The target was a PepSY domain-containing protein from Macrococcus.

Target sequence: MKKYQIIIPVIVVTGIIAYQLRHHMTMQHPETLLQQVLTNFDHVTGSAIVYEPEKQEKFGQISHIYRGIINTQDKDYEFTVDAYTGELIDTIEI

Starting antibody Fv, numbered sequentially along each chain: VH: QVQLQESGPGLVKPSETLSLTCTVSGGSISGHRSSWVRQPPGKGLEWIGYIKSPDNKKYNPSLKSRLTISVDMSKSQFSLTLSSATAADTAVYYCARKPDDPFGPELAYWGQGTLVTVSS VL: DIVMTQSPLSLPVTPGEPASISCRSSQSLQPFSGIYYLAWYLQKPGQSPQLLIYLASNRFSGVPDRFSGSGSGTDFTLKISRVEAEDVGVYYCMQTLESPYTFGQGTRLEIK

Predicted structure:
Amino acid sequence: MKKYQIIIPVIVVTGIIAYQLRHHMTMQHPETLLQQVLTNFDHVTGSAIVYEPEKQEKFGQISHIYRGIINTQDKDYEFTVDAYTGELIDTIEI
Amino acid sequence: QVQLQESGPGLVKPSETLSLTCTVSGGSISGHRSSWVRQPPGKGLEWIGYIKSPDNKKYNPSLKSRLTISVDMSKSQFSLTLSSATAADTAVYYCARKPDDPFGPELAYWGQGTLVTVSS
Amino acid sequence: DIVMTQSPLSLPVTPGEPASISCRSSQSLQPFSGIYYLAWYLQKPGQSPQLLIYLASNRFSGVPDRFSGSGSGTDFTLKISRVEAEDVGVYYCMQTLESPYTFGQGTRLEIK
Repeated sequence: MKKYQIIIPVIVVTGIIAYQLRHHMTMQHPETLLQQVLTNFDHVTGSAIVYEPEKQEKFGQISHIYRGIINTQDKDYEFTVDAYTGELIDTIEI
Repeated sequence: QVQLQESGPGLVKPSETLSLTCTVSGGSISGHRSSWVRQPPGKGLEWIGYIKSPDNKKYNPSLKSRLTISVDMSKSQFSLTLSSATAADTAVYYCARKPDDPFGPELAYWGQGTLVTVSS
Repeated sequence: DIVMTQSPLSLPVTPGEPASISCRSSQSLQPFSGIYYLAWYLQKPGQSPQLLIYLASNRFSGVPDRFSGSGSGTDFTLKISRVEAEDVGVYYCMQTLESPYTFGQGTRLEIK
């Protein structure tokens, strides 16, 4: 099994993913979160998310995140998304 | 399916500009990272740089002051110029391309290579 | 710059025997958990380099199963389970974690 998922957009799948307010119960599936993250970008030519979640510490708080890459027509980005809530935490141009 | 072909003069005089073009066929050049690599005869490989767009490119610092990489999307070509050529620039020059996969290999598809000799 | 160091530099092998090539980087190649920006290339005599392995262990499309990659952090290995005559050439590892991207010095595999 690959350690990441590739979505090559022939059709950008957009949807209001009903965020389950049960985030204290289970992490969301990284494939679902990648599709949600894609809605924040235009002209996506490629995207991927790493299936292995990571722990991130900020200001004494530990959160669980997924990281991935969004390639667009011109610019490329690394993103970080909360594994429970699906919140897009950070986007860094790379 | 995607094919890359280098073209340009095989002989360059010292102090002149080395200029090469890579033509991409069997796929779009727009939105793709396209790279140059060189190999002096009998020696190892050296990464030169890449371009994805005029505002998205990286150059090897060892060459940066003399180097320009550009893209012409209408011709499906990207180009390399290296000013003030010296004998040290004699090498086989390869163009190469990254697949659409963001985690894919940087240099997945390669041209055949073209020898450029810098000699008086 | 990240320095890539290969060993051995020359590797004579009898056909049918296994081969192992080591590549060490001067710093970790891990941008993400479980992901290493390390690739292996083969340059057969008179040809362009061709990709064998990317992300340390992923075999590229069309590459025979006898090629495998492993390693983590700074230490990586390319293995050929049974060397064939067509495997002759120079093997390079390459890092793409940070610019400038750099290659190892090459390992020349020969049939003895």

All the structures and binding effects here were computed rather than measured, so however plausible they seem, they remain predictions.

We begin in CDR-H3. With heavy G104->D, the binder was predicted to grip the target far worse than the parent, our name for the best design so far. The glycine had made no steady contact with the target, yet with aspartate the complex could not be modelled reliably. Glycine allows tight turns and takes up almost no room, so the loop may have depended on one of those properties.

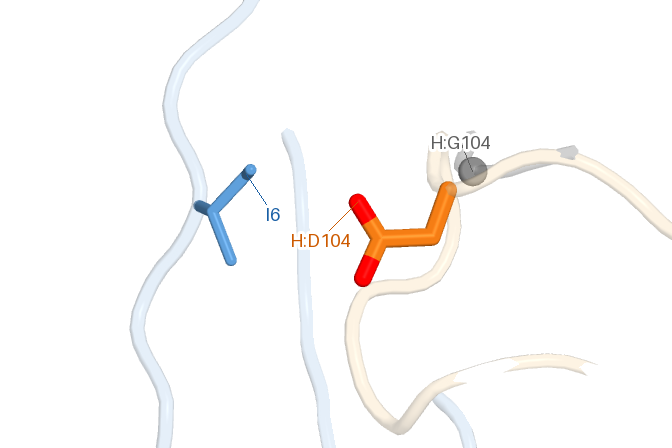
Heavy G104->D on the parent's pose near target I6, with the old side chain in gray, the new one in orange and target residues in blue, as in all the close-ups. In every panel, a dashed line is a polar contact in that particular model; only those that persist from model to model count as bonds in the text.

Relative to the parent, heavy P99->I made the predicted interaction neither stronger nor weaker. Neither proline nor isoleucine engaged the target from this spot in CDR-H3. The loop apparently tolerated the loss of the rigid ring but gained nothing from it here, and the parent stayed.

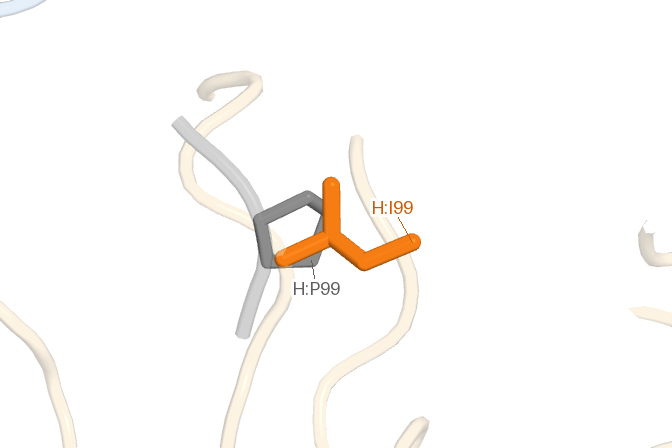
Heavy P99->I, with no target residue near enough to draw.

Next came the binder carrying heavy P102->S, which fell far short of the parent in predicted binding. This proline had rested against target G46, S47, A48, I69 and N71, and the serine variant found no convincing placement. Small residues such as glycine and alanine leave a shallow surface that a compact ring can cover well. Serine probably sacrificed both that fit and the stiffness proline gives a loop.

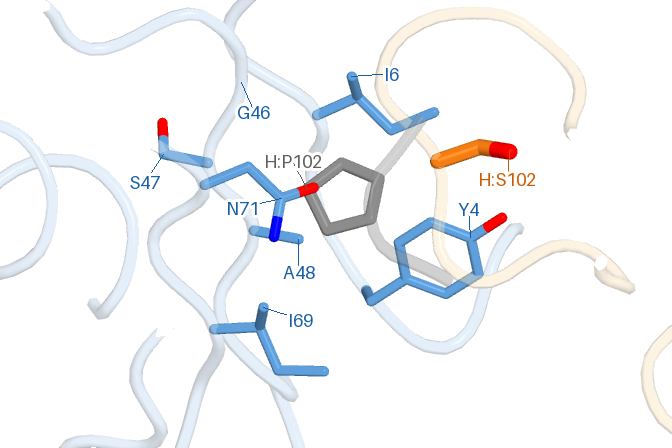
Heavy P102->S on the parent's pose, among target G46, S47, A48, I69 and N71.

Over in CDR-H2, heavy N56->R rendered the binder far less potent in the predictions. The asparagine had hydrogen-bonded to the backbone of target D74, and with arginine no dependable pose emerged. A positive charge might look attractive near target D74 and D76, but a backbone hydrogen bond needs a partner at the right distance, and arginine was probably too long.

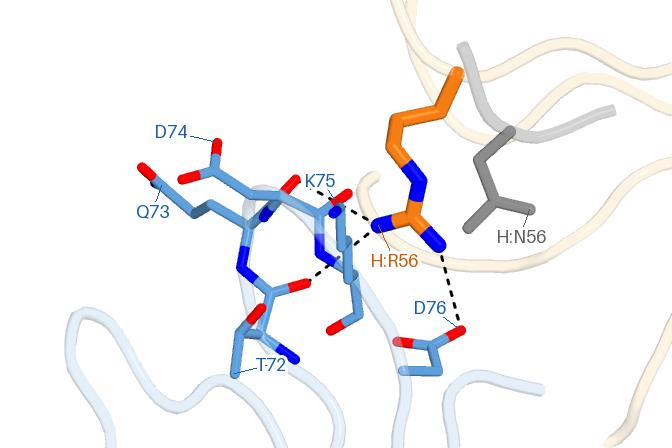
Heavy N56->R beside target T72, Q73, D74, K75 and D76.

The computed affinity of the heavy N56->H variant, set against the parent, came out far behind. Histidine lay against target D74 and K75 without making the backbone bond, and the binder shifted. New contacts appeared, including a salt bridge from heavy K58 to target E93, but heavy S30, K52 and S53 lost their hydrogen bonds to target Q73, T72 and D74, respectively. Taken with the arginine result, this suggested that the target loop suited a small amide better than a larger side chain.

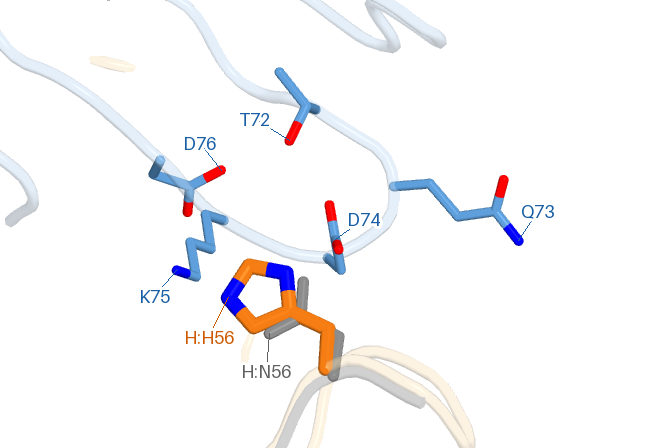
Heavy N56->H beside target T72 through D76, with the parent laid onto the variant's pose.

Following heavy G104->N, the binder was expected to bind far more weakly. Asparagine made no lasting contact of its own, but the pose moved, and light F32 came away from target V50 and I69. Because a neutral replacement had now fared as poorly as a charged one, glycine's size or backbone freedom seemed a likelier explanation than charge.

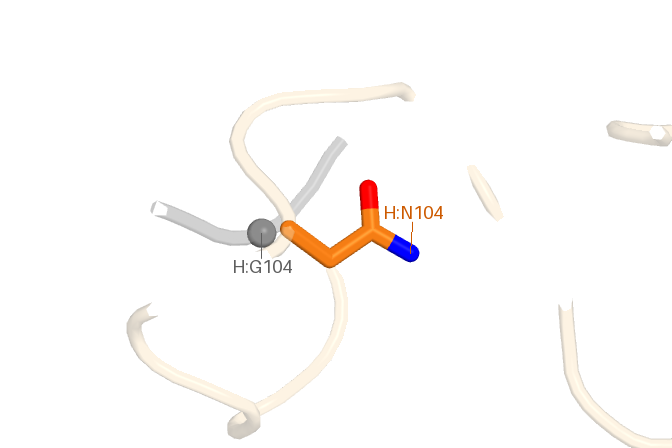
Heavy G104->N, with the parent laid onto the variant's pose and no target residue near enough to draw.

With heavy D101->L / light F32->W / light I35->F, the modelled grip was far worse. Heavy D101 had hydrogen-bonded to target Y4 and leaned on Y4 and I6, and leucine kept none of this. Light F32 had covered target V50, R67, I69 and E78. In the shifted pose, the new light F35 took over that patch, the tryptophan lay against target I92, and heavy P102 left target I69 and N71. The patch still attracted an aromatic ring, but in a different arrangement, and no single mutation could be blamed for the loss.

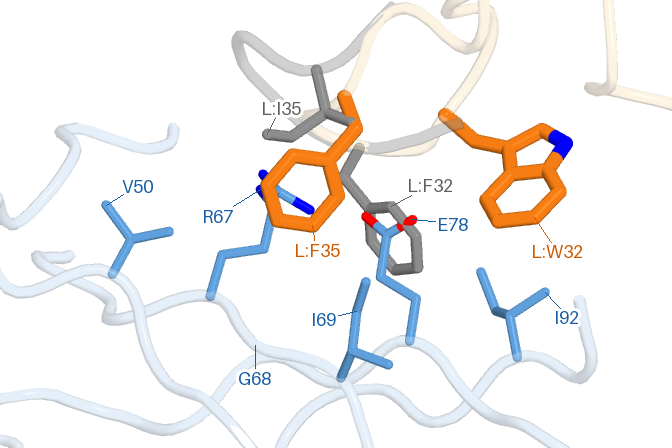
Light F32->W / light I35->F near target V50, R67, I69, E78 and I92, with the parent laid onto the variant's pose.

On its own, light F32->Y left the predicted interaction about as strong as the parent's. Tyrosine kept the ring against target V50, R67 and E78 and added a hydrogen bond to E78, while the packing on target I69 dropped out. The polar gain may simply have offset the nonpolar loss. Phenylalanine was retained.

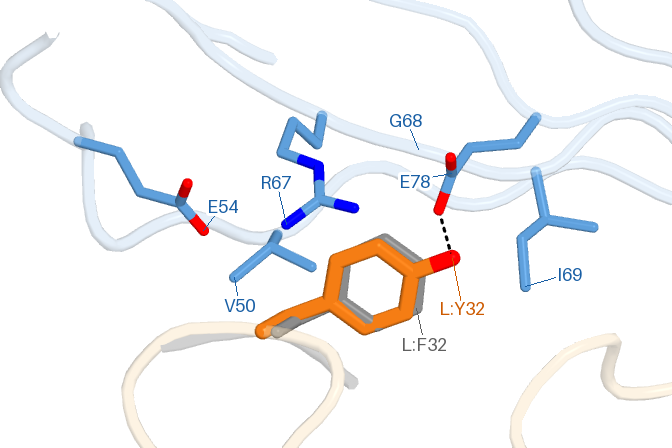
Light F32->Y among target V50, R67, I69 and E78.

The binder carrying light I35->V underperformed the parent in computed binding. Isoleucine had only grazed target K3, Y4 and V50, whereas valine settled against V50, so the contacts did not explain the decline. Perhaps the extra carbon of isoleucine helped support CDR-L1.

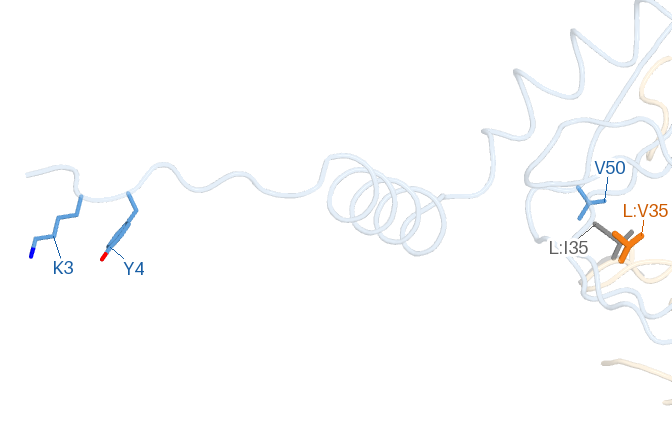
Light I35->V near target K3, Y4 and V50.

Heavy F103->M / light P31->L / light Y37->L together made the binder more potent in the predictions, and this variant became the parent. Heavy F103 had touched target Y4, A48, V50 and I69, while methionine kept to A48 and I69. Light position 31 exchanged a backbone hydrogen bond to target R67 for glancing contact with R67, I69 and E78, and light position 37 lost its faint touch on target I69. Meanwhile, light F32 extended its packing to target G68. A flexible methionine and a loop freed of proline may have let the binder settle more comfortably, though the credit belonged to the three mutations as a set.

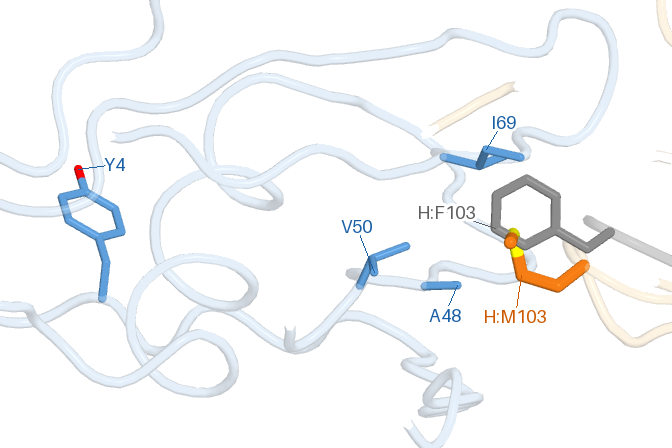
Heavy F103->M beside target Y4, A48, V50 and I69.

Against this new parent, the predicted affinity of heavy K52->N came out behind. Lysine had formed a salt bridge with target D76, hydrogen-bonded to the backbone of target T72 and lain against target D74. Asparagine managed only a hydrogen bond to D76. The pose shifted, heavy S53 and N56 found other backbone partners, and heavy S30 let go of target Q73. This acidic part of the target appeared to prefer lysine's reach and positive charge.

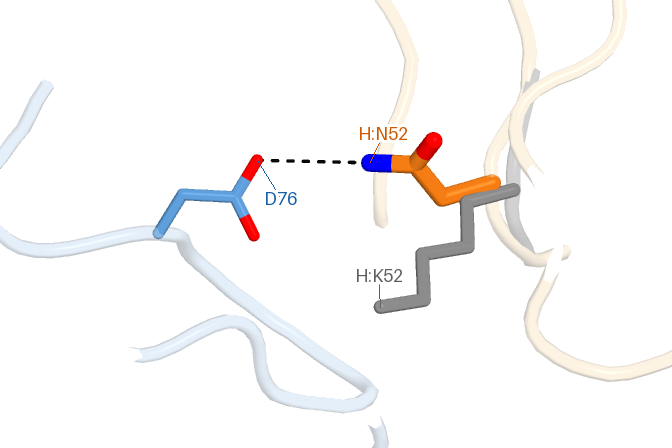
Heavy K52->N beside target D76, with the parent laid onto the variant's pose.

Following light F32->V, the binder was modelled as binding far more weakly. Phenylalanine had by now spread across target V50, R67, G68, I69 and E78, and the valine variant could not be placed with any certainty. A flat ring can lie over both hydrophobic residues and the carbon stems of charged ones. Valine was presumably too short to span that surface.

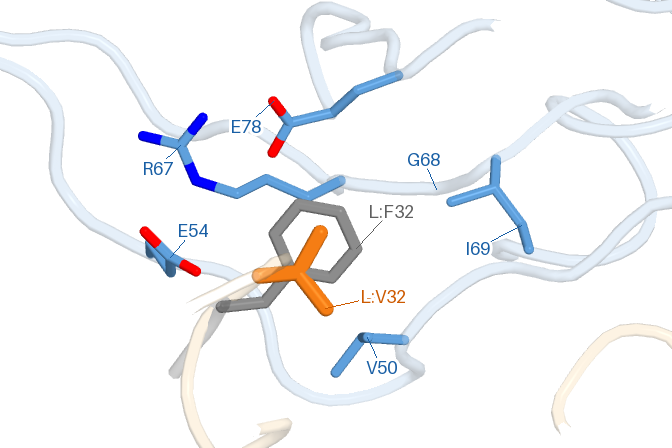
Light F32->V among target V50, R67, G68, I69 and E78.

With heavy K52->L, the predicted grip was far worse, and no trustworthy pose was found. Leucine could supply neither the salt bridge to target D76 nor the side-chain hydrogen bond to the backbone of target T72. Asparagine had at least kept a polar link to D76, which may be why it cost less than a purely hydrocarbon side chain.

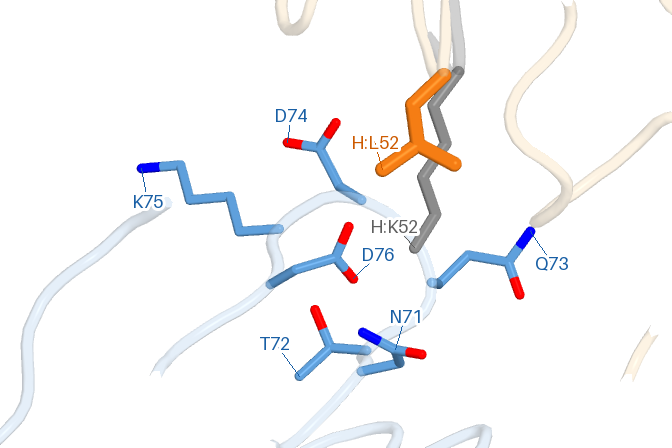
Heavy K52->L on the parent's pose, beside target T72, D74 and D76.

Relative to the parent, heavy P105->N strengthened the predicted interaction, and it was carried forward. Neither residue held a steady contact with the target, so the contacts offered no explanation. One possibility is that removing a proline next to heavy G104 let CDR-H3 take a more favorable shape.

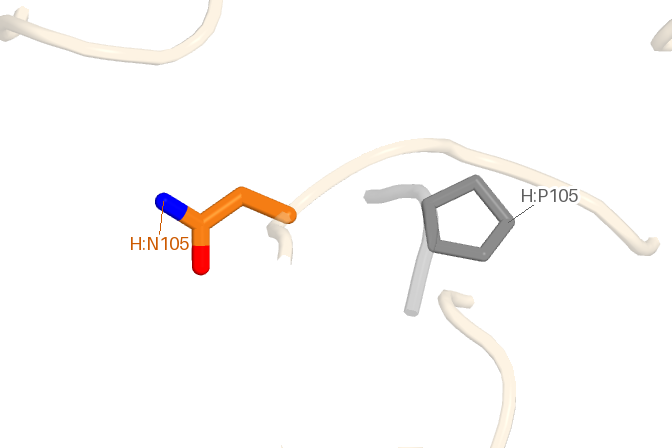
Heavy P105->N, with the parent laid onto the variant's pose and no target residue near enough to draw.

The binder carrying heavy P54->A roughly matched the parent in predicted binding. Position 54 stayed clear of the target with either residue. Next door, heavy S53 went from packing against target D74 to hydrogen-bonding with it, but heavy D55 also came close to that same negative charge. The attraction and repulsion may have cancelled, and the proline stayed.

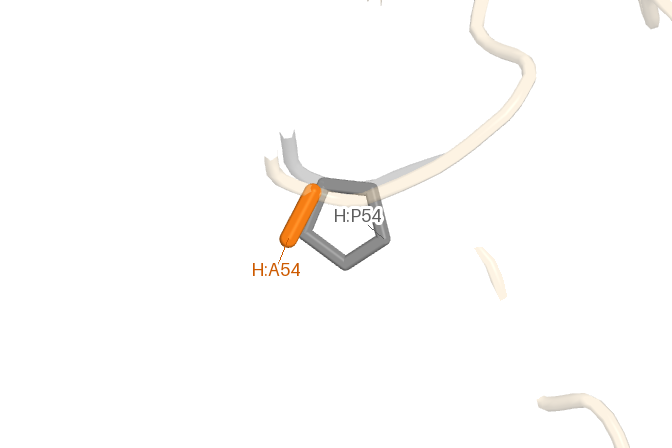
Heavy P54->A, with no target residue near enough to draw.

Light L31->F lowered the binder's computed potency. Leucine had only brushed target R67 and E78, while phenylalanine pressed against target I69, and on the other chain heavy S53 lost its packing on target D74. The bulkier ring may have gained its local contact by nudging the rest of the binder out of place.

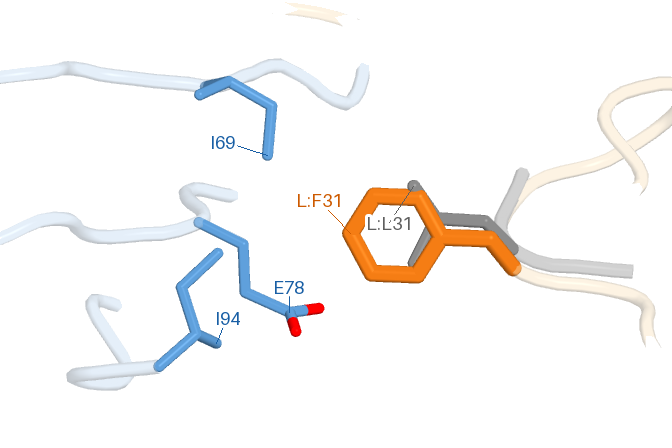
Light L31->F near target I69, E78 and I94.

The expected affinity of the light F32->L variant came out far behind the parent's. Where phenylalanine had covered the patch formed by target V50, R67, G68, I69 and E78, leucine yielded no credible complex. Tyrosine had been tolerated here and valine had not, so hydrophobicity alone seemed insufficient, and the broad aromatic face was probably what mattered.

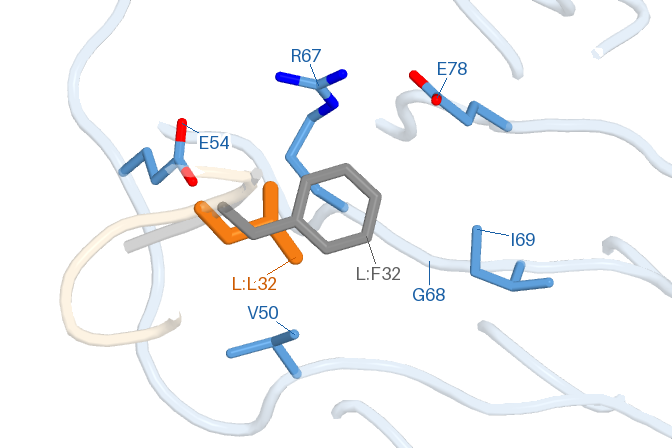
Light F32->L on the parent's pose, among target V50, R67, G68, I69 and E78.

Following heavy P99->I, now made on the current parent, the binder was predicted to bind more strongly, and the mutation was kept. Isoleucine still had no steady target contact, but the loop's packing changed. Heavy M103 moved from target I69 to V50, and heavy P102 gave up target A48 and I69. Those changes did not obviously explain a gain. The same mutation had been neutral in the second round, so its value seemed to depend on those acquired since, possibly the nearby heavy M103 and N105.

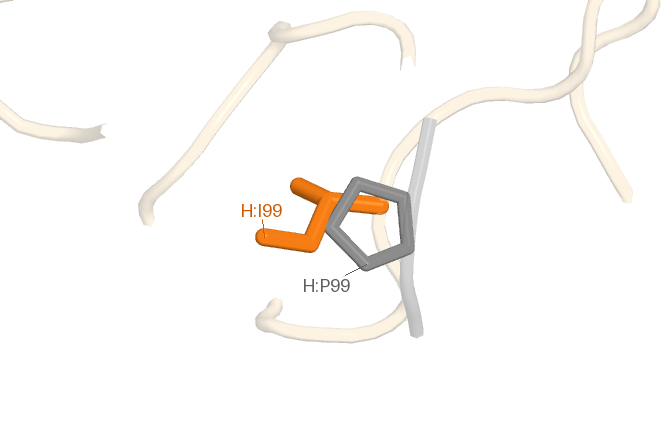
Heavy P99->I, with no target residue near enough to draw.

That made the best design overall the one carrying heavy P99->I / heavy F103->M / heavy P105->N / light P31->L / light Y37->L. Its interface was modelled with confidence, and it was predicted to bind far better than the starting antibody.

Final design: VH: QVQLQESGPGLVKPSETLSLTCTVSGGSISGHRSSWVRQPPGKGLEWIGYIKSPDNKKYNPSLKSRLTISVDMSKSQFSLTLSSATAADTAVYYCARKIDDPMGNELAYWGQGTLVTVSS VL: DIVMTQSPLSLPVTPGEPASISCRSSQSLQLFSGIYLLAWYLQKPGQSPQLLIYLASNRFSGVPDRFSGSGSGTDFTLKISRVEAEDVGVYYCMQTLESPYTFGQGTRLEIK

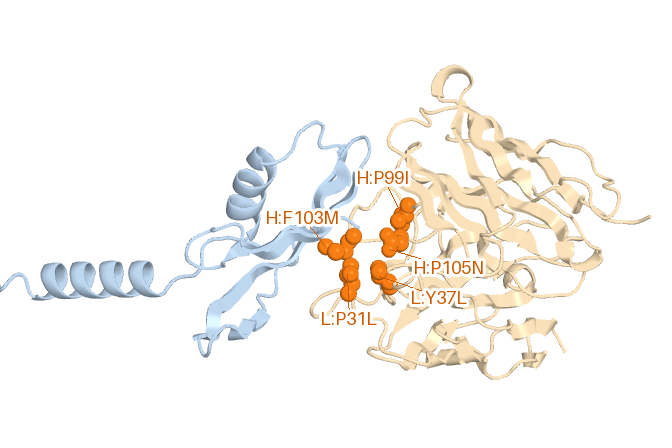
The whole final complex, with the target in pale blue, the binder in pale orange and the side chains that differ from the start as orange spheres.

So what did this target want from a binder? On the patch formed by target V50, R67, G68, I69 and E78, the predictions favored an aromatic ring at light position 32, either phenylalanine or tyrosine. Alongside it, light I35 rested on target V50, and the backbone of light S33 hydrogen-bonded to target E54. Over target G46, S47, A48 and V50, they favored compact, nonpolar packing from heavy P102 and M103, followed by a glycine at heavy 104.

At the target loop from T72 to D76, the predictions favored well-placed polar groups. Heavy K52 and R33 supplied positive charge for target D76, heavy N56 offered a small amide to the backbone of target D74, and heavy S30 hydrogen-bonded to target Q73.

The changes to avoid, by these predictions, were aliphatic replacements at light 32, uncharged ones at heavy 52, larger ones at heavy 56 and 104, serine at heavy 102, valine at light 35 and phenylalanine at light 31. The computed gains came with those anchors left in place and the loops around them adjusted, including heavy positions 99 and 105, which never held a steady contact with the target.